Substitutions in a minibinder against a Ranavirus putative immediate-early protein

A loop phenylalanine, met by both a helix and a loop of the binder, was the most distinctive residue of the site on the target, a putative immediate-early protein from Ranavirus. All structures and outcomes described here were computed, and none was checked by experiment.

Target sequence: MAIQLTLCESSTGKPFQRNGSTWLVPFGSTFTIDLVNFMKKSEGEVKLEMSPNVTIGTFVVGPKTMFSIRRAVQGDASFKVERSRGWQAQTQTLTATFYERIDTDDGNDDNEVETDGPVGTVVVPGRPTGQRFSRAFAKRLVFLHQKEFTIQGV

Starting binder, 85 residues: LTVAELMKNPYVKDNKELLEVLEKALRILEADPTEKEYEKMFGYLTEVFTKNNVSVKVHKIVNAPMDLEDMKYALEWGIEILRAQ

Folding the sequences together gives this model.
């Protein structure tokens, strides 16, 4: 029981073709990163990174829910696949680290309502136009898995 | 029913026929397929969604899994969605 992602064409929502962990994206396409949480009862948290060293953000996705990411947390730009500059084509690596968010014990005493830990910086879905993100409270995380995807222009 | 028999027809008319395909696929996957049979099933399901005008939401769900166990959950979820329509 895990969380995964699909790369989708922005205007249609349709997934691009995938060969293993390689996404085949036509040059000039604008895409979204669609998180898919298969867990029935747990929120997922997903850290997304684009090489080289480009952080997309960390996102919360509700149980048995999908969440479409249309831009990085910083900036307004959509994701677009273009040809590399110069004589050598490059592929991009998208790294996703998937966590289960753990609720506190349901003991319901005053000690459990104290927030002595830092409020984490995570993002939840906002309104669709110009996609906005909201902050979410930090929770205890259980590592699920990490996956590296290759985005290959075609 | 085998993956090979299911794969003979990648065409469906609508989401009702898509539901039947997903139900058959789940049954096949519950019978402990080989890794090769699983890979063929993923390719077949991709072809069904690519060749037909059917639910994009279910396509996203079914396209996401990277292993057999997640595919079983994806098919169950897709079936649930199609049955509610």
């Amino acid at each position: 029981m895990a969380i995964q992602l699909t790369l989708c064409e922005s205007s249609t929502g349709k997934p691009f073709q995938r060969n293993g962990s390689t996404w085949l994206v036509p040059f000039g396409s604008t895409f979204t990163i669609d998180l898919v949480n298969f867990m029935k009862k747990s929120e997922g948290e997903v850290k997304l990174e684009m090489s080289p060293n480009v952080t997309i953000g960390t996102f919360v996705v509700g149980p048995k829910t999908m969440f479409s990411i249309r831009r990085a947390v910083q900036g307004d730009a959509s994701f677009k696949v273009e040809r590399s500059r110069g004589w050598q084509a490059q592929t991009q690596t998208l790294t996703a680290t998937f966590y289960e968010r753990i609720d506190t014990d349901d003991g319901n005493d005053d000690n459990e309502v104290e927030t002595d830990g830092p409020v984490g910086t995570v993002v939840v879905p906002g309104r669709p136009t110009g996609q906005r993100f909201s902050r979410a409270f930090a929770k205890r995380l259980v590592f699920l898995h990490q996956k590296e995807f290759t985005i290959q222009g075609v | 029913l085998t993956v090979a028999e299911l794969m003979k027809n990648p065409y469906v008319k609508d989401n009702k026929e898509l539901l039947e395909v997903l139900e058959k696929a789940l049954r096949i996957l519950e019978a402990d397929p080989t890794e090769k049979e699983y890979e063929k099933m993923f390719g077949y399901l991709t072809e069904v969604f690519t060749k037909n005008n059917v639910s994009v939401k279910v396509h996203k769900i079914v396209n996401a899994p990277m292993d057999l166990e997640d595919m079983k959950y994806a098919l169950e979820w897709g079936i649930e969605i199609l049955r509610a329509q």

In the starting model, binder helix 5 covered this residue, target Phe38. Helix 4 lay across target Pro15 and Met66, and the loop between the helices reached target Arg18.

1. E37N replaced a glutamate in binder helix 3 that had no lasting contact with the target. Following this substitution, the target was predicted to be bound better than by the starting design. Asn37 made no stable contact either, but binder Asp70 gained a hydrogen bond to target Gln4 and packing against target Phe38, suggesting an indirect effect. This mutant became the running best.

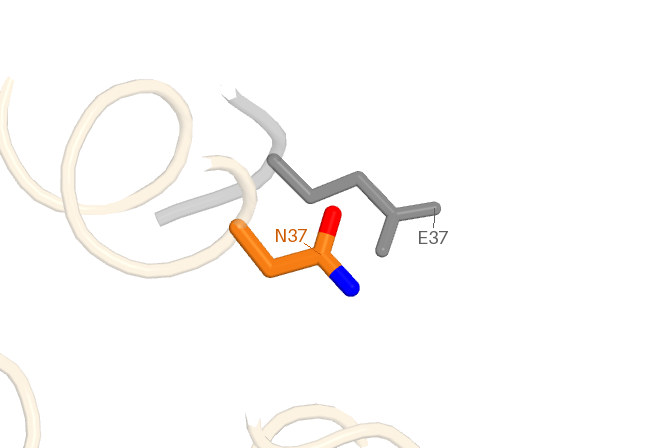
E37N, with the old side chain in gray and the new in orange; target residues, otherwise blue, are too distant to appear. The close-ups each come from a single predicted structure, whose polar contacts are dashed; only those that persist from model to model count as bonds in the text.

2. K72F exchanged a helix 5 lysine that did not engage the target. The predicted affinity fell far below that of the running best. The mutant could not be placed reliably on the target, so no contacts were available to explain the loss.

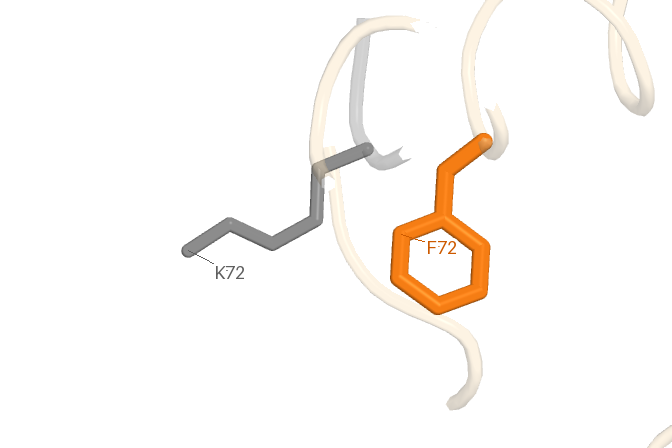
K72F laid onto the earlier design's pose, with no target residue near enough to draw.

3. L1S altered the binder's first residue, which lay outside the interface. In silico, affinity was essentially unaltered. Serine likewise stayed clear of the target, and the substitution was not kept.

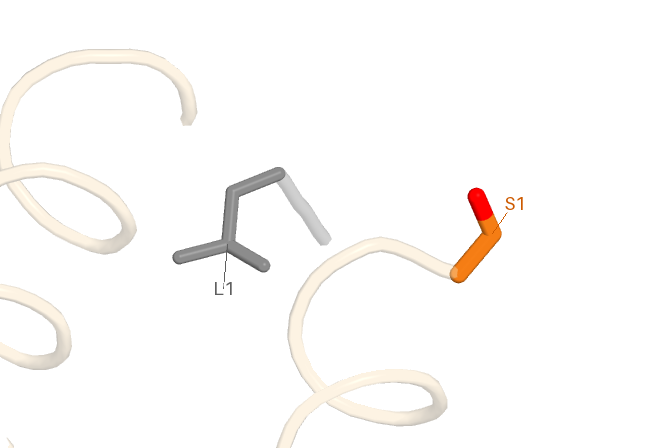
L1S, with the old binder laid onto the new pose and no target residue in range.

4. H59Q replaced the helix 4 histidine resting on target Pro15. The model suggested that this hindered recognition of the target. Glutamine still reached Pro15, but a flexible amide may have matched the proline ring less well than the flat imidazole did.

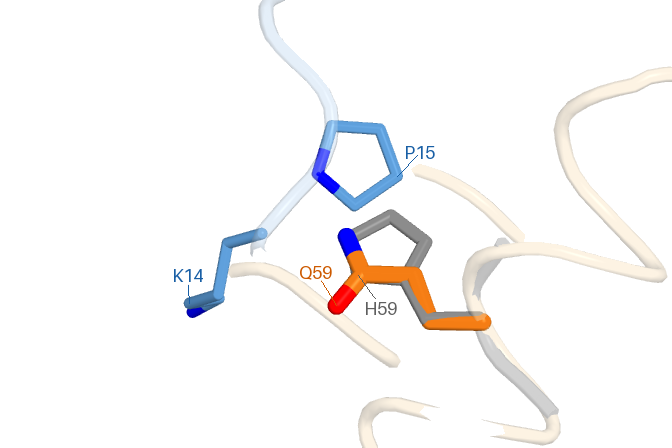
H59Q beside target Lys14 and Pro15.

5. M66E put an acid in place of the binder's loop methionine, which lay against target Gln4, Arg18 and Phe149. With it, the binder was expected to bind far less avidly. Glu66 kept Gln4 and formed a salt bridge with target Lys147, but left Arg18 and Phe149. The charge pair apparently could not make up for the lost nonpolar packing.

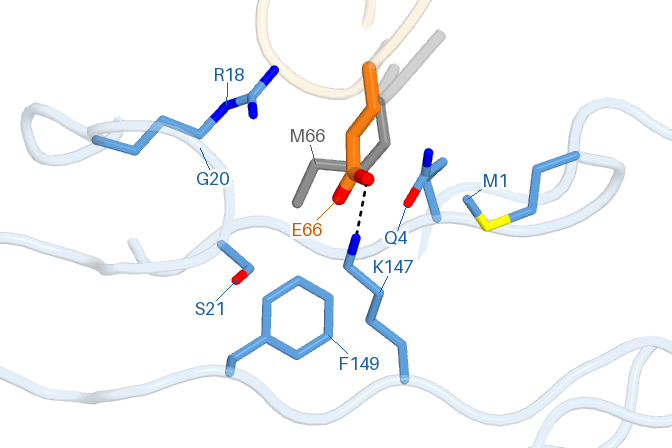
M66E among target Gln4, Arg18, Lys147 and Phe149.

6. M66V substituted a short, branched residue for the same methionine spanning target Gln4, Arg18 and Phe149. The target was predicted to be bound worse than by the running best. Valine touched only Gln4, which implied that the position needed reach as well as hydrophobicity.

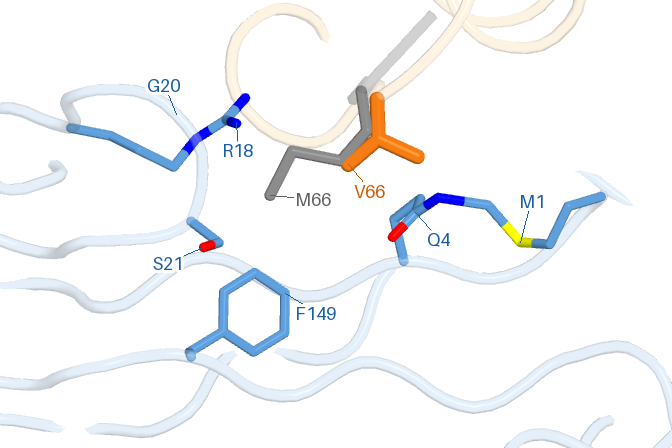
M66V near target Gln4, Arg18 and Phe149.

7. T50N changed a helix 3 threonine that only grazed target Gln17. The substitution greatly weakened computed affinity. Asparagine grazed Gln17 too, while packing shifted elsewhere: binder His59 replaced Val56 on target Lys14, and binder Ala64 replaced Asp70 on target Phe38. The helices may have settled differently, but the local contact offered no explanation.

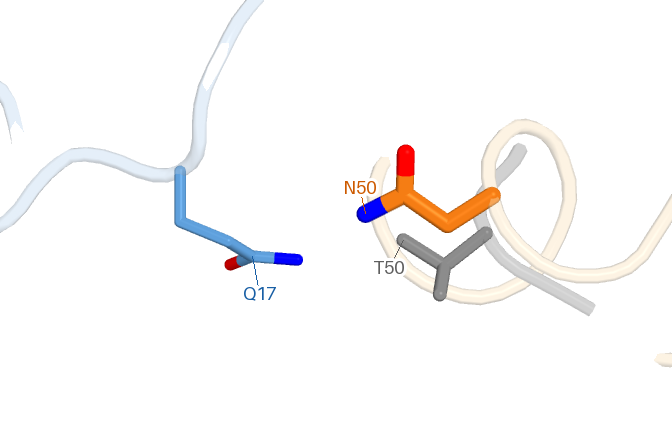
T50N next to target Gln17.

8. W77E removed the helix 5 tryptophan that covered target Val36, Phe38, Lys64 and Thr65. In silico, affinity dropped sharply. Glutamate offered only a salt bridge to Lys64, and binder Met66 and Asp70 slipped off target Phe149 and Phe38, respectively. This patch probably needed the broad nonpolar face of the indole more than a complementary charge.

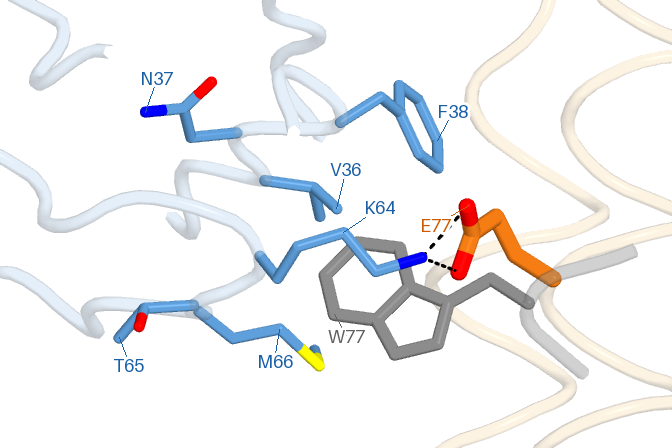
W77E facing target Val36, Phe38, Lys64 and Thr65.

9. I61M replaced the helix 4 isoleucine that leaned on the target's Met66. The model indicated severely hindered recognition. The new methionine kept that contact, and binder Tyr38 gained a hydrogen bond to target Arg18, although binder Asp70 left target Phe38. The stiffer, branched isoleucine may have supported the interface better.

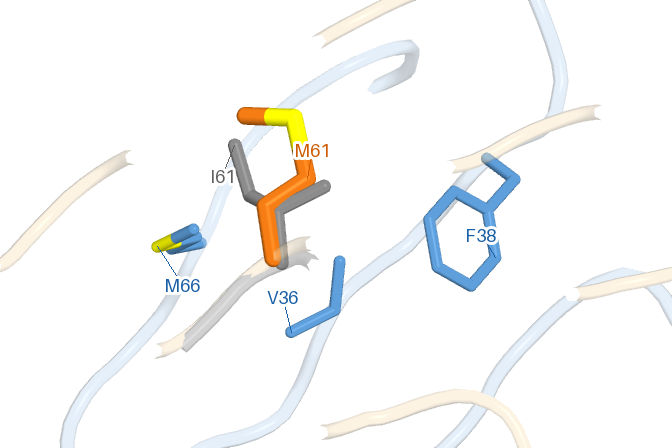
I61M with target Val36, Phe38 and Met66.

10. M66S placed a small polar residue where the binder's methionine met target Gln4, Arg18 and Phe149. This mutant was expected to bind less avidly. Serine traded all that packing for a hydrogen bond to target Lys147. Together with the glutamate and valine mutants, this pointed to a preference for a long nonpolar side chain.

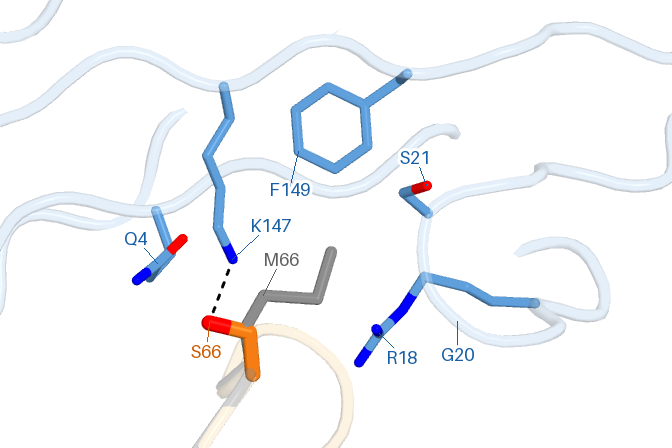
M66S among target Gln4, Arg18, Lys147 and Phe149.

11. A74T enlarged the helix 5 alanine that sat against target Phe38. Following the change, predicted binding was far worse than for the running best. No dependable bound arrangement emerged. Threonine may have crowded the ring or strained the helix, though neither could be confirmed.

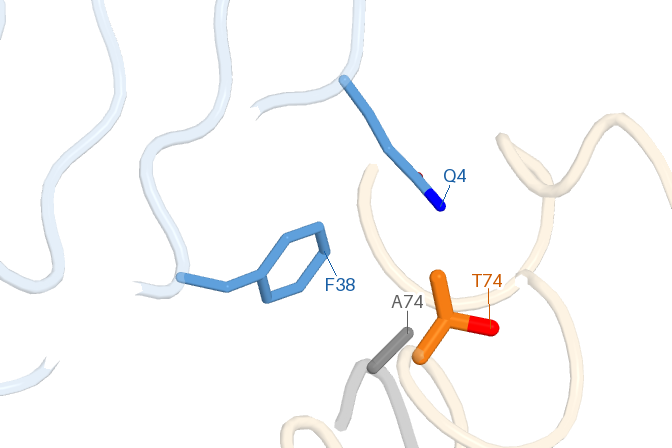
A74T beside target Gln4 and Phe38.

12. Y38E replaced a tyrosine in binder helix 3 that brushed target Arg18. Modelled affinity was much weakened. Despite its opposite charge, glutamate formed no lasting pair with the arginine, and binder Asn63 and Asp70 lost their packing on target Pro15 and Phe38, respectively. The tyrosine may have helped hold interface residues in position.

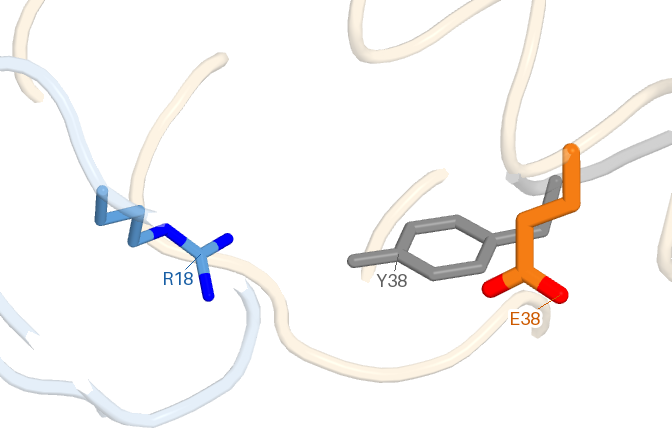
Y38E near target Arg18.

13. N63Q lengthened the helix 4 asparagine that touched target Pro15 and made a backbone hydrogen bond with target Arg18. In silico, this lowered affinity by a large margin. Glutamine retained Pro15 but lost the hydrogen bond, and binder Val56 left target Lys14. The extra methylene probably disturbed a close fit.

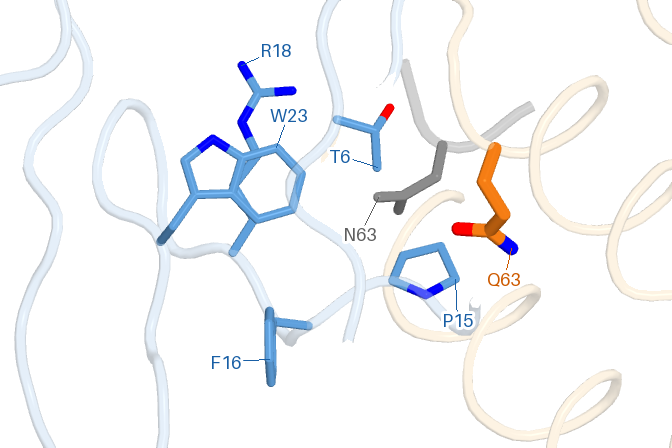
N63Q among target Thr6, Pro15, Arg18 and Trp23.

14. H59M put methionine in place of the binder histidine on target Pro15. The model suggested much poorer recognition. Methionine contacted target Lys14 as well as Pro15, so wider contact was not enough. As with glutamine, a flexible chain seemed a poor stand-in for the ring.

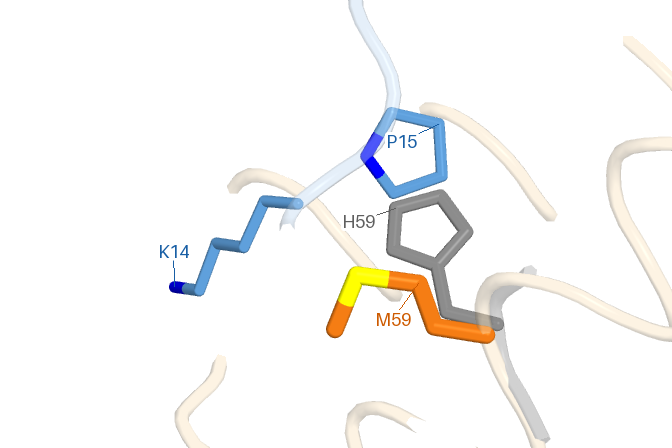
H59M beside target Lys14 and Pro15.

15. P65F replaced the binder's loop proline, which touched target Phe38 and formed a backbone hydrogen bond with target Arg18. With phenylalanine there, the binder was expected to bind far less avidly. Both contacts survived, but binder Asp70 came away from Phe38, possibly because the bulky ring crowded the area.

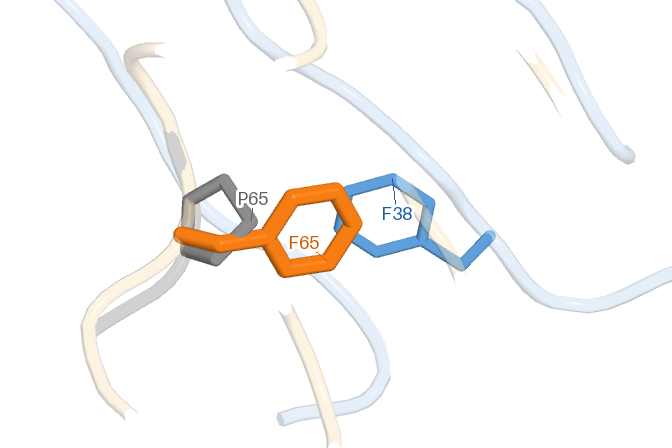
P65F next to target Phe38.

16. P65A substituted alanine for the same proline between target Phe38 and Arg18. The target was predicted to be bound better than by the running best. Ala65 gave up Phe38 but kept the backbone hydrogen bond, while binder Ala64 reached target Thr6 and binder Met66 reached target Lys147. Binder Lys60 and Asp70 lost packing on target Asp34 and Met1, respectively, but still made polar bonds to them. A small residue free of proline's ring may have let the loop settle more favorably. E37N/P65A became the running best.

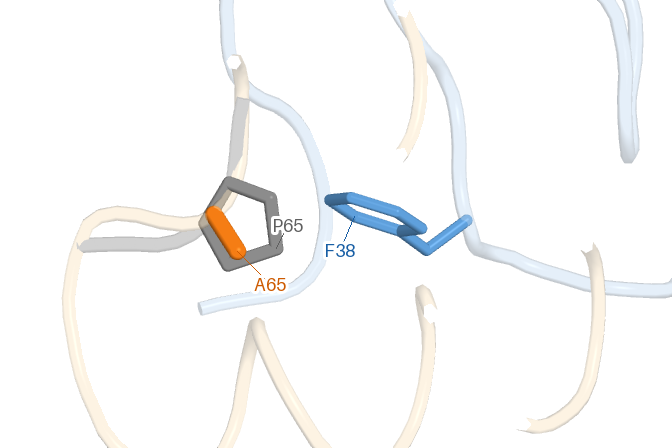
P65A next to target Phe38.

17. D67L changed a binder loop aspartate that lay just within reach of target Met1. The substitution strongly weakened predicted affinity. Leucine merely skimmed target Gln4, Thr6, Arg18 and Trp23. Binder Asn63 lost its hydrogen bond to Thr6, and the packing recently gained by binder Ala64 and Met66 disappeared, suggesting that the loop had been displaced.

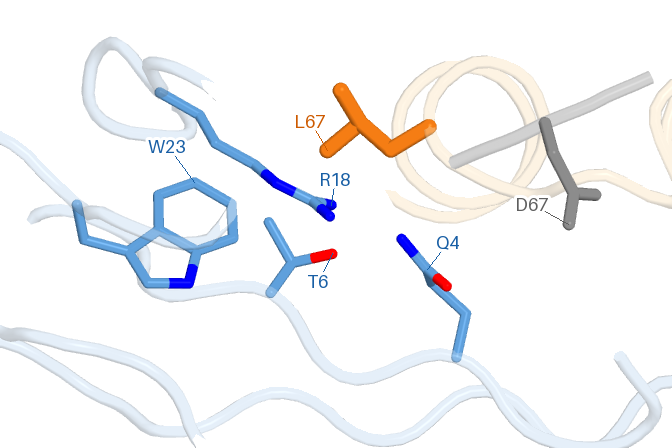
D67L, with the old binder laid onto the new pose, near target Gln4, Thr6, Arg18 and Trp23.

18. Y73M replaced the helix 5 tyrosine flanking target Phe38. In silico, affinity stayed about the same, and the substitution was not kept. Methionine also lay against Phe38, so an aromatic ring seemed dispensable here. Binder Asp70 again left Phe38, which argued against that loss alone explaining the earlier declines.

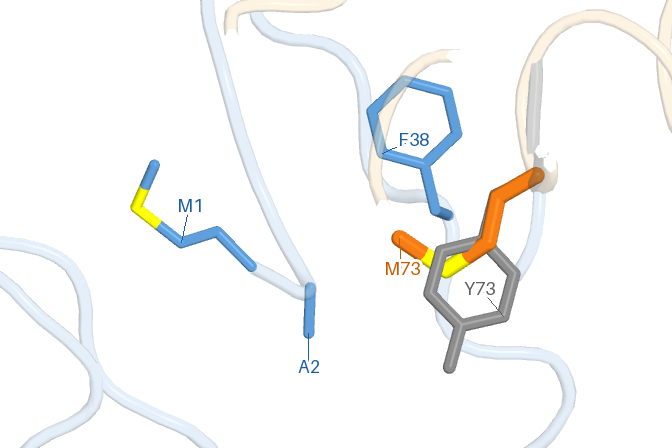
Y73M with target Met1, Ala2 and Phe38.

The best design overall was E37N/P65A, which had a confidently modelled interface and was predicted to bind far better than the starting design.

Final binder: LTVAELMKNPYVKDNKELLEVLEKALRILEADPTEKNYEKMFGYLTEVFTKNNVSVKVHKIVNAAMDLEDMKYALEWGIEILRAQ

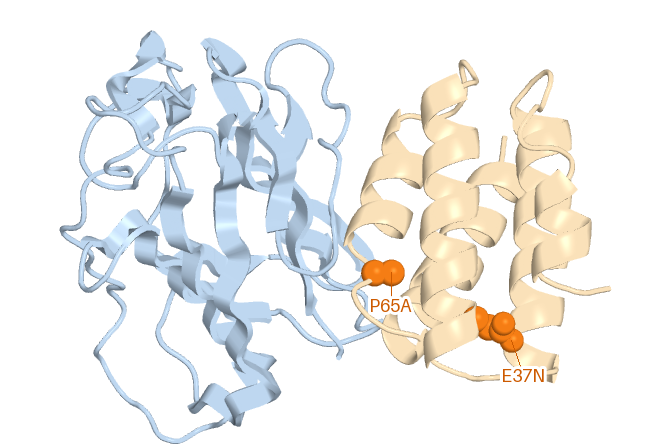
The final complex, with the target in pale blue, the binder in pale orange and the E37N/P65A side chains as orange spheres.

The predictions favored a binder that surrounded target Phe38 with a broad aromatic at position 77, a small residue at 74 and either tyrosine or methionine at 73. On binder helix 4, they favored the His59 ring against target Pro15, branched Ile61 against target Met66, and compact Asn63 bonded to target Thr6 and Arg18. The binder's loop did best with a small alanine at 65, a long nonpolar methionine at 66 and aspartate rather than leucine at 67. Salt bridges from binder Lys60 to target Asp34 and from binder Glu80 to target Lys64 were present but untested.

Away from the main contacts, the predictions favored Asn37 in the binder and the retention of its Tyr38, Thr50 and Lys72, so having little contact did not make a position safe to change. They disfavored trading nonpolar packing for a salt bridge at binder positions 66 and 77, placing flexible chains at 59 and 61, and adding bulk at 63, 65 or 74.